# Side-chain changes in a minibinder against a PemK-like, MazF-like toxin

Target, a PemK-like, MazF-like toxin of a type II toxin-antitoxin system: MAQRIVRRGSIVLVRYPFTDLSNTKVRPAVVLTPDHLIRRLDDVLCLFVSSSIPAELLPTDFILEPGNSSFPGAGLKYRSVFRTHKLALLDKSLVLRVLGELDRDLMNEIEERLQIVLGL

Starting minibinder, 63 residues: SSIELARIHRFIERLLEVYPDDEVAKKLLRLVKEGQANDSEAEKMAYVTLLLPMLVSFLLEKS

In silico complex, binder last:
Amino acid sequence: MAQRIVRRGSIVLVRYPFTDLSNTKVRPAVVLTPDHLIRRLDDVLCLFVSSSIPAELLPTDFILEPGNSSFPGAGLKYRSVFRTHKLALLDKSLVLRVLGELDRDLMNEIEERLQIVLGL
Amino acid sequence: SSIELARIHRFIERLLEVYPDDEVAKKLLRLVKEGQANDSEAEKMAYVTLLLPMLVSFLLEKS
């Protein structure tokens, strides 16, 4: 299946260890690593996604609404927040499956907010 | 933390295999090594907090 290939902008399900690998949690994330580097590197740089919307939103947060015309392609079930300061470098073995992918417009929204986090 | 810095260090080394002359990647390598030389876990975490956004910026320029 085409969605089994991990790309920049892929929404993936990852196993994230908190204290040790036996007590890991499964959560969605968006891959930020460019495609050509994904195949060459042992890790992928990711941004976590959550359906738990914080009471107080930051200027760096992006909310993806189910009514957004690009929502079905993302493979997410619920209204979701992308907290652009919640970055992680994850071993590729922690990527369990591809759920979907963000299109160019949604990736632009994420990138704009990342620039704010970076002070650009 | 020490584990996160080691993962970041390995990642930067692989980036330098792809872009051996990139001055930003060389600076990132210097910074991660500086963080690893620190005895304090809090200071190591400060380096992680600094380095992850810098890696995002680098990757955005390469995409």

The site is a leucine-rich surface with several charged residues. Binder helix 1 lies against target L37, L41 and L89 and pairs its arginines with target D42 and D43. Binder helix 3 covers target L32, L45, L87, L114 and L118, and the end of the chain reaches target R8, P34 and E111.

All structures and outcomes here are computed predictions; none comes from an experiment. Each mutant is compared with the parent sequence, meaning the best design up to that point.

## 1. L15→W

The L15→W mutant ranks lower than the starting design and is set aside. Binder L15, in helix 1, only grazes target L37 and L41, and with tryptophan there the binder can no longer be placed reliably. The large indole ring may not fit the space beside those leucines.

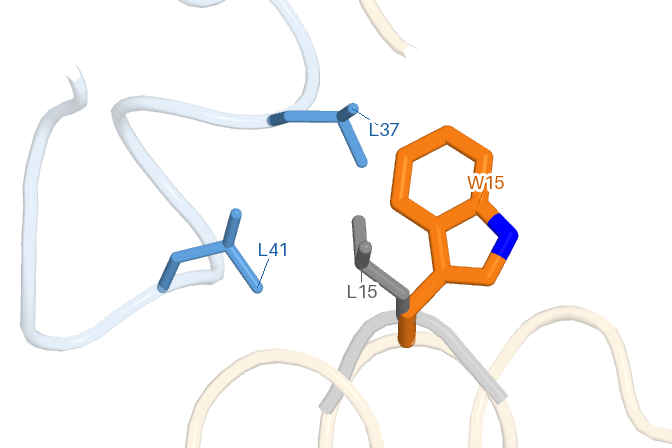
L15→W laid onto the parent's pose, with the old side chain in gray, the new one in orange and target L37 and L41 in blue. Dashes in these pictures mark polar contacts in a single prediction; a bond that most other predictions lack is treated as absent in the text.

## 2. R7→Y

With R7→Y the modelled interface deteriorates, so arginine stays. In helix 1, binder R7 rests against target D43 and L89 and forms a salt bridge with D43. The mutant has no dependable pose. Tyrosine could in principle cover a leucine, but it is neutral, and the missing charge is a likely cause.

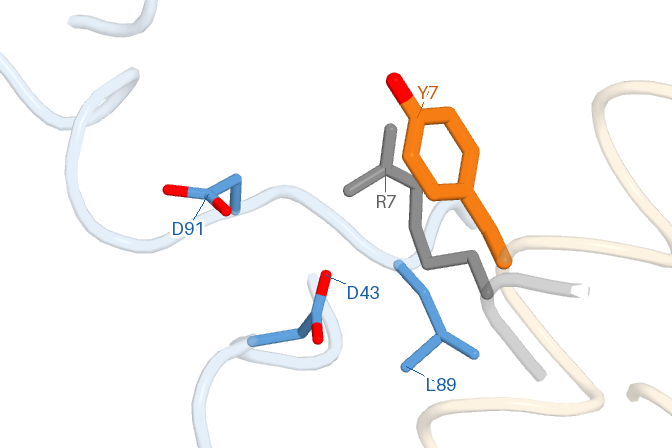
R7→Y beside target D43, L89 and D91.

## 3. R7→D

R7→D also underperforms in silico and is dropped. Its placement on the target is again uncertain. Aspartate puts a negative charge where arginine paired with target D43, which probably turns attraction into repulsion.

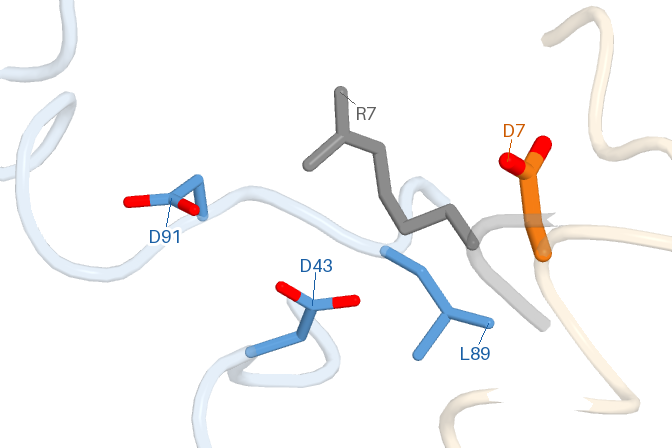
R7→D with target D43, L89 and D91.

## 4. V18→I

V18→I ranks far higher and becomes the parent sequence. Valine at this helix 1 position touches target L37 and R40, whereas isoleucine touches R40 and L41. Its extra carbon plausibly fills this partly nonpolar patch better.

Other contacts change too. Binder K62 gains a backbone hydrogen bond to target H36, while binder Y19 loses its hydrogen bond to H36 and binder S63 leaves target R8. The benefit may therefore be more than local.

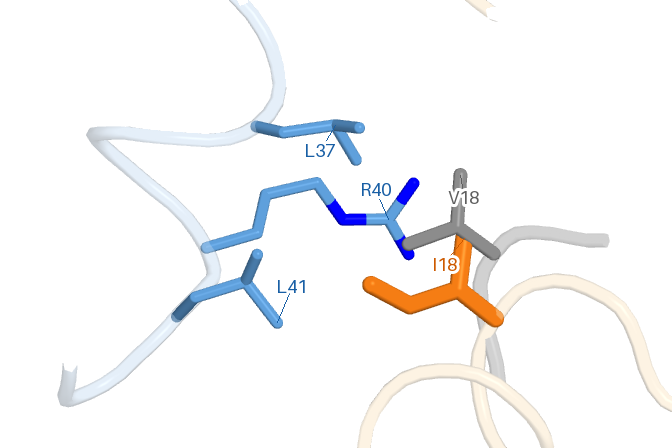
V18→I among target L37, R40 and L41.

## 5. Y19→S

The modelled interaction gets much weaker with Y19→S, and tyrosine is kept. Binder Y19 sits in the loop after helix 1 and leans on target L37. The serine mutant yields no trustworthy pose. Serine keeps a hydroxyl but has neither the ring nor its reach, which suggests that covering L37 matters.

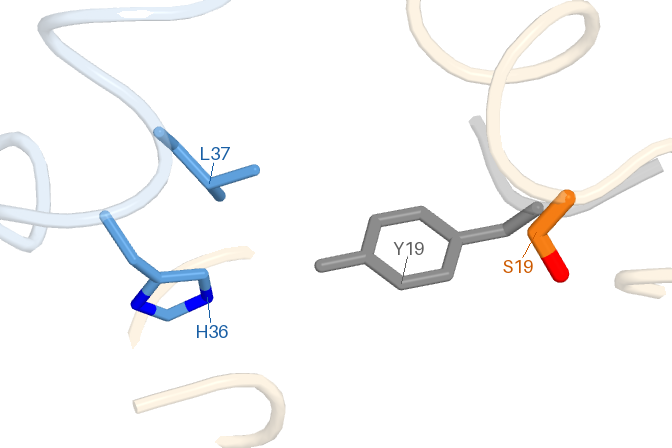
Y19→S next to target H36 and L37.

## 6. L60→K

L60→K outperforms the parent sequence in silico and is carried forward. Leucine at this helix 3 position hardly reaches target R8 and E111. Lysine lies against both and forms a salt bridge with E111, so a long, positively charged side chain appears to suit this polar spot. Elsewhere, binder Y19 regains its hydrogen bond to target H36, and binder P53 picks up target V117.

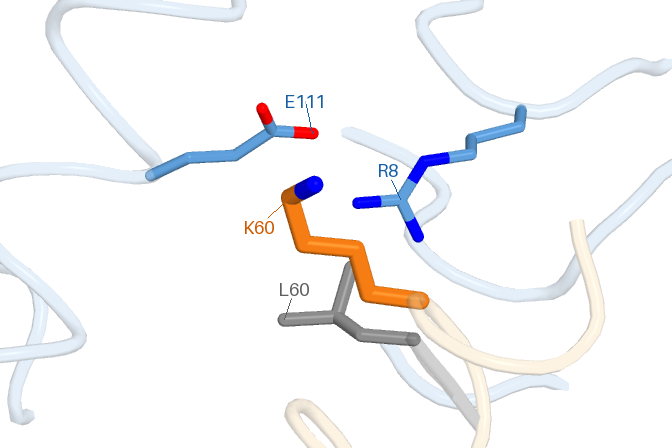
L60→K with target R8 and E111.

## 7. L52→H

L52→H is far inferior by the score and is discarded. Binder L52, in helix 3, sits against target L87, but histidine finds no consistent partner. The pose shifts, and binder R7, P53 and V56 lose their packing against target D43, L87 and L32, respectively. A polar ring is probably a poor match for this hydrophobic surface.

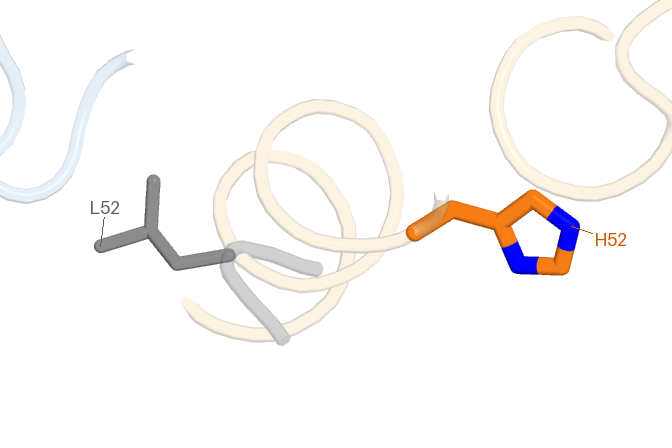
L52→H with the parent binder laid onto the new pose, and no target residue near enough to draw.

## 8. V56→I

The modelled interface deteriorates sharply with V56→I, leaving the parent sequence in place. At this helix 3 position, both side chains meet target L32, L45, L87 and L114. The losses come elsewhere: binder I18 and L55 part from target L37 and L45, and binder Y19 loses its hydrogen bond to target H36. One reading is that added bulk on a rigid, β-branched side chain props the binder away from the surface.

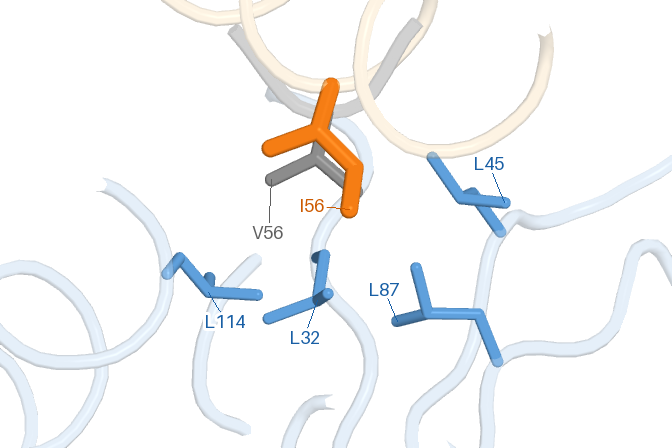
V56→I among target L32, L45, L87 and L114.

## 9. L52→F

L52→F ranks lower, so leucine remains. Phenylalanine touches target L45, A88 and L89 as well as the original partner, L87. However, binder P53 loses target L87 and V117, and binder R7 no longer packs against target D43. The ring seems to win its contacts at the expense of other residues, though being nonpolar may make it less harmful than histidine.

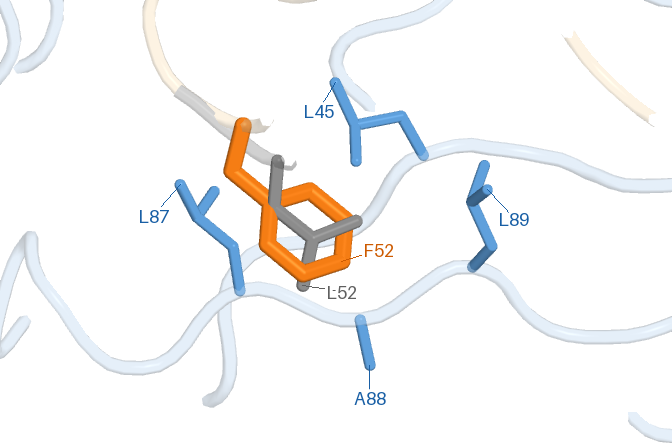
L52→F against target L45, L87, A88 and L89.

## 10. V56→L

V56→L ranks about level with the parent sequence and is not adopted. Leucine keeps valine's partners and adds target L118. Binder I18 trades target L37 for L41, and binder S57 reaches L118. Against that, binder R7 loses its packing on target D43, and binder Y19 its hydrogen bond to target H36.

Leucine and isoleucine are the same size, so their different outcomes point to shape. Branching farther from the backbone may be easier to accommodate.

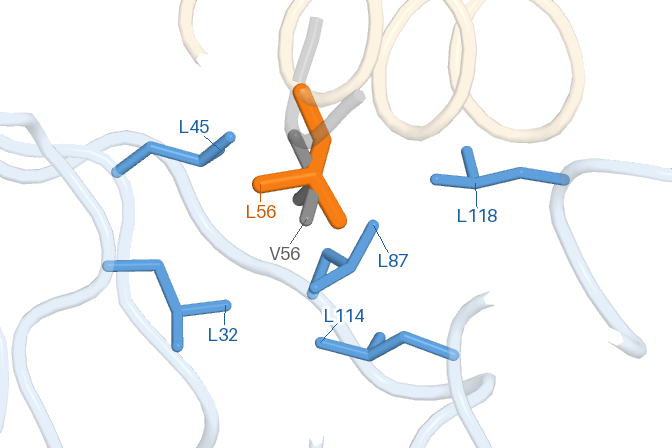
V56→L among target L32, L45, L87, L114 and L118.

## 11. V56→A

With V56→A the modelled interaction gets stronger, and this mutant becomes the parent sequence. Alanine gives up most of valine's packing and only brushes target L32 and L45. Binder M54 gains target L118, while binder L15 and L55 lose target L41 and L45.

The contacts alone do not explain the gain. Alanine may let helix 3 settle more comfortably, and like leucine it favors a helix more than β-branched valine and isoleucine do.

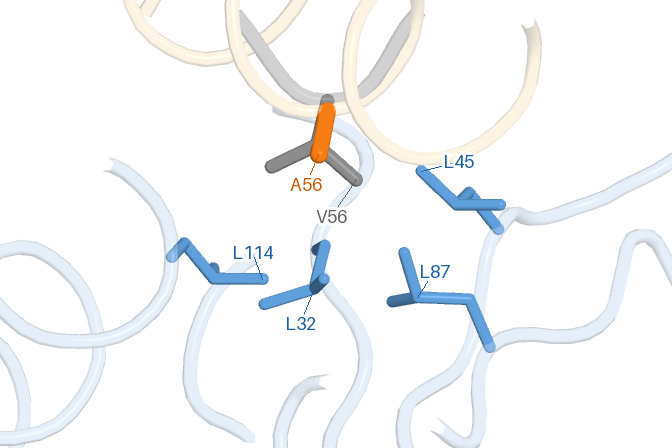
V56→A with target L32, L45, L87 and L114.

## 12. R7→D

Made in the current parent sequence, R7→D underperforms by a wide margin in silico and is rejected. The salt bridge and packing with target D43 disappear, and aspartate makes only glancing contact with target L89. Binder I3 now touches L89, and binder L59 loses target T33. As with the earlier mutations here, the result suggests that D43 needs a positive partner.

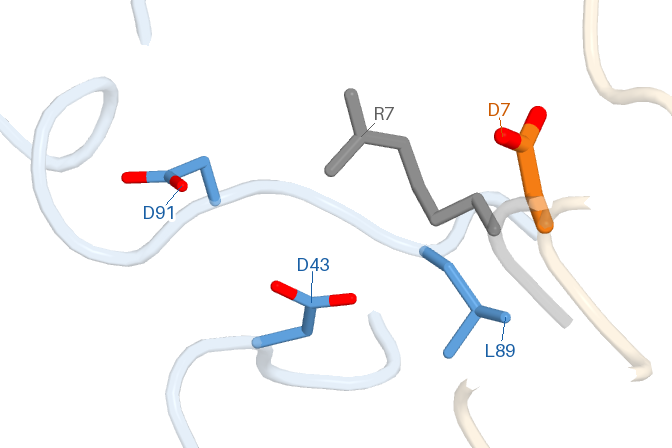
R7→D near target D43, L89 and D91.

## 13. P53→L

P53→L makes little difference by the score, and proline stays. Binder P53, in helix 3, contacts target L87, V117 and L118. Leucine holds L87 and V117, but both it and binder M54 lose L118. Leucine's better helix-forming tendency might offset that loss.

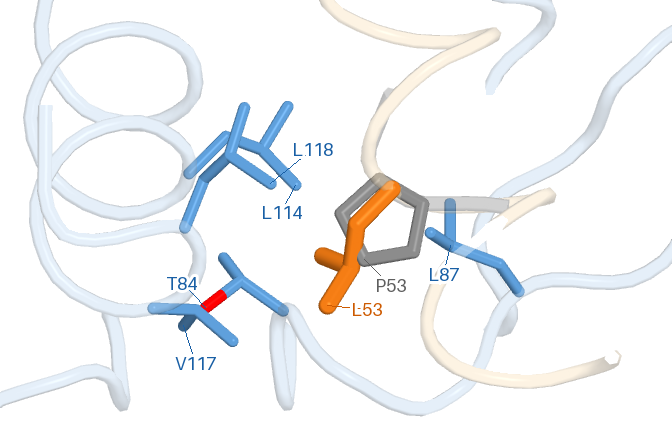
P53→L with target T84, L87, L114, V117 and L118.

## 14. S63→A

The modelled interaction is essentially unchanged by S63→A, which is not retained. Either side chain at the binder's last position rests on target P34, so the serine hydroxyl appears to add little.

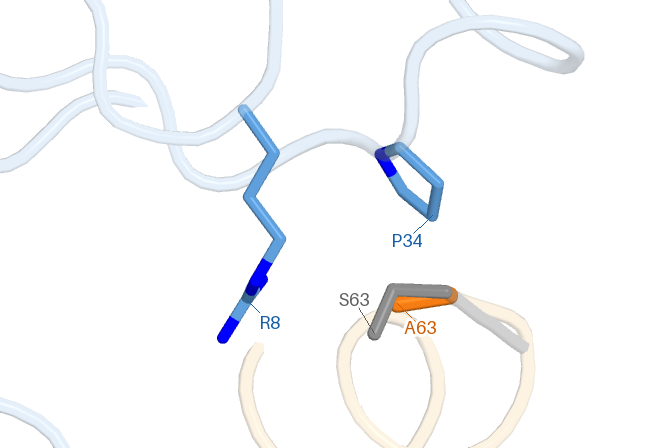
S63→A beside target R8 and P34.

## 15. M54→W

M54→W performs about as well as the parent sequence in silico, and methionine is kept. Both side chains reach from helix 3 to target L118. The larger ring finds no further partner, suggesting that there is room here but little to gain by filling it.

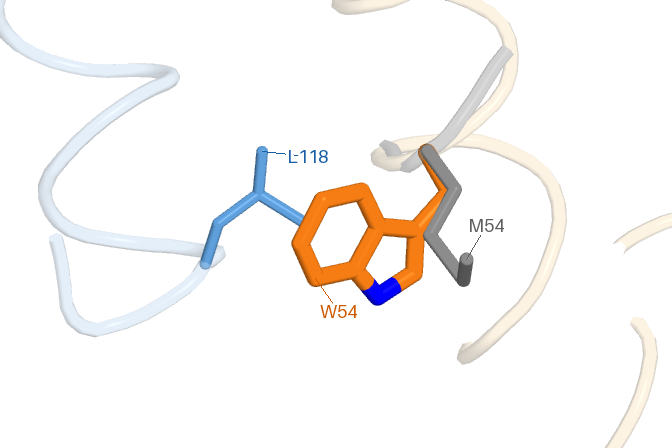
M54→W next to target L118.

## 16. F11→H

F11→H leaves the ranking much as it was and is not carried forward. In helix 1, histidine contacts target L41, D43 and L89 just as phenylalanine does, and binder L55 gains target L45 and L89. A polar ring may be more acceptable here than at binder position 52 because this patch includes an aspartate.

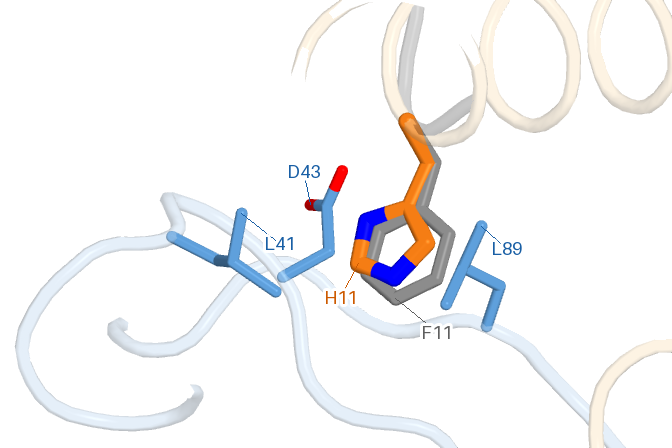
F11→H among target L41, D43 and L89.

## 17. Y19→F

The modelled interface holds roughly steady with Y19→F, and the parent sequence stands. Phenylalanine cannot make tyrosine's hydrogen bond to target H36 but still covers target L37, while binder L15 and I18 both gain target L41. Taken with the serine mutant, this implies that the ring matters more than the hydroxyl.

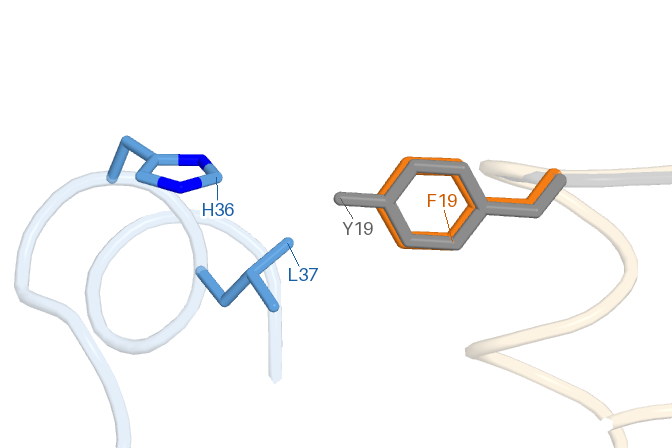
Y19→F beside target H36 and L37.

## The final design

The best design carries V18→I, L60→K and V56→A. It ranks far higher than the start, and its interface is predicted with confidence.

Final sequence: SSIELARIHRFIERLLEIYPDDEVAKKLLRLVKEGQANDSEAEKMAYVTLLLPMLASFLKEKS

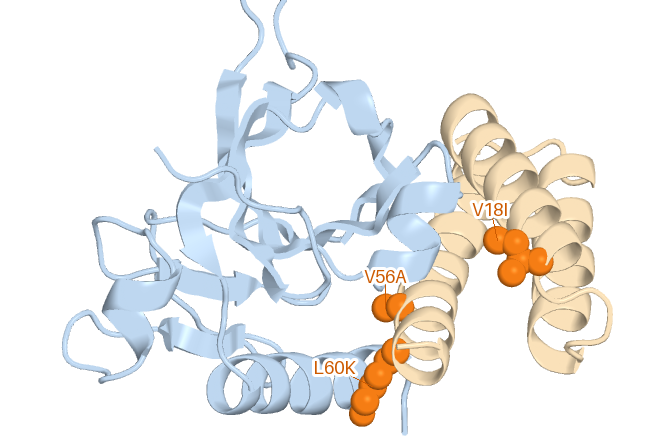
The whole final complex, with the target in pale blue, the binder in pale orange and the side chains that differ from the start as orange spheres.

## What this target wants from a binder

The predictions favor positive side chains opposite the target's acidic residues. Binder R7 pairs with target D43, and both tyrosine and aspartate rank lower in its place. Binder K60 pairs with target E111 and is preferred to leucine. Binder R14 also bridges to target D42, although no mutant tests it.

On the nonpolar surface, they favor isoleucine over valine at binder position 18, an aromatic ring at 19 against target L37, and leucine at 52 against target L87. At binder position 56, alanine does best and leucine is tolerated. Binder L59 covers target T33, P34 and L45 but is untested. Binder positions 11, 53, 54 and 63 also touch the target, and each accepts the one substitution tried.

The changes to avoid in the binder, by these predictions, are removing the positive charge at 7, tryptophan at 15, losing the ring at 19, histidine or phenylalanine at 52, and isoleucine at 56. A side chain that touches more of the target does not necessarily rank higher, so each mutation is best judged by its effect on the whole modelled interface.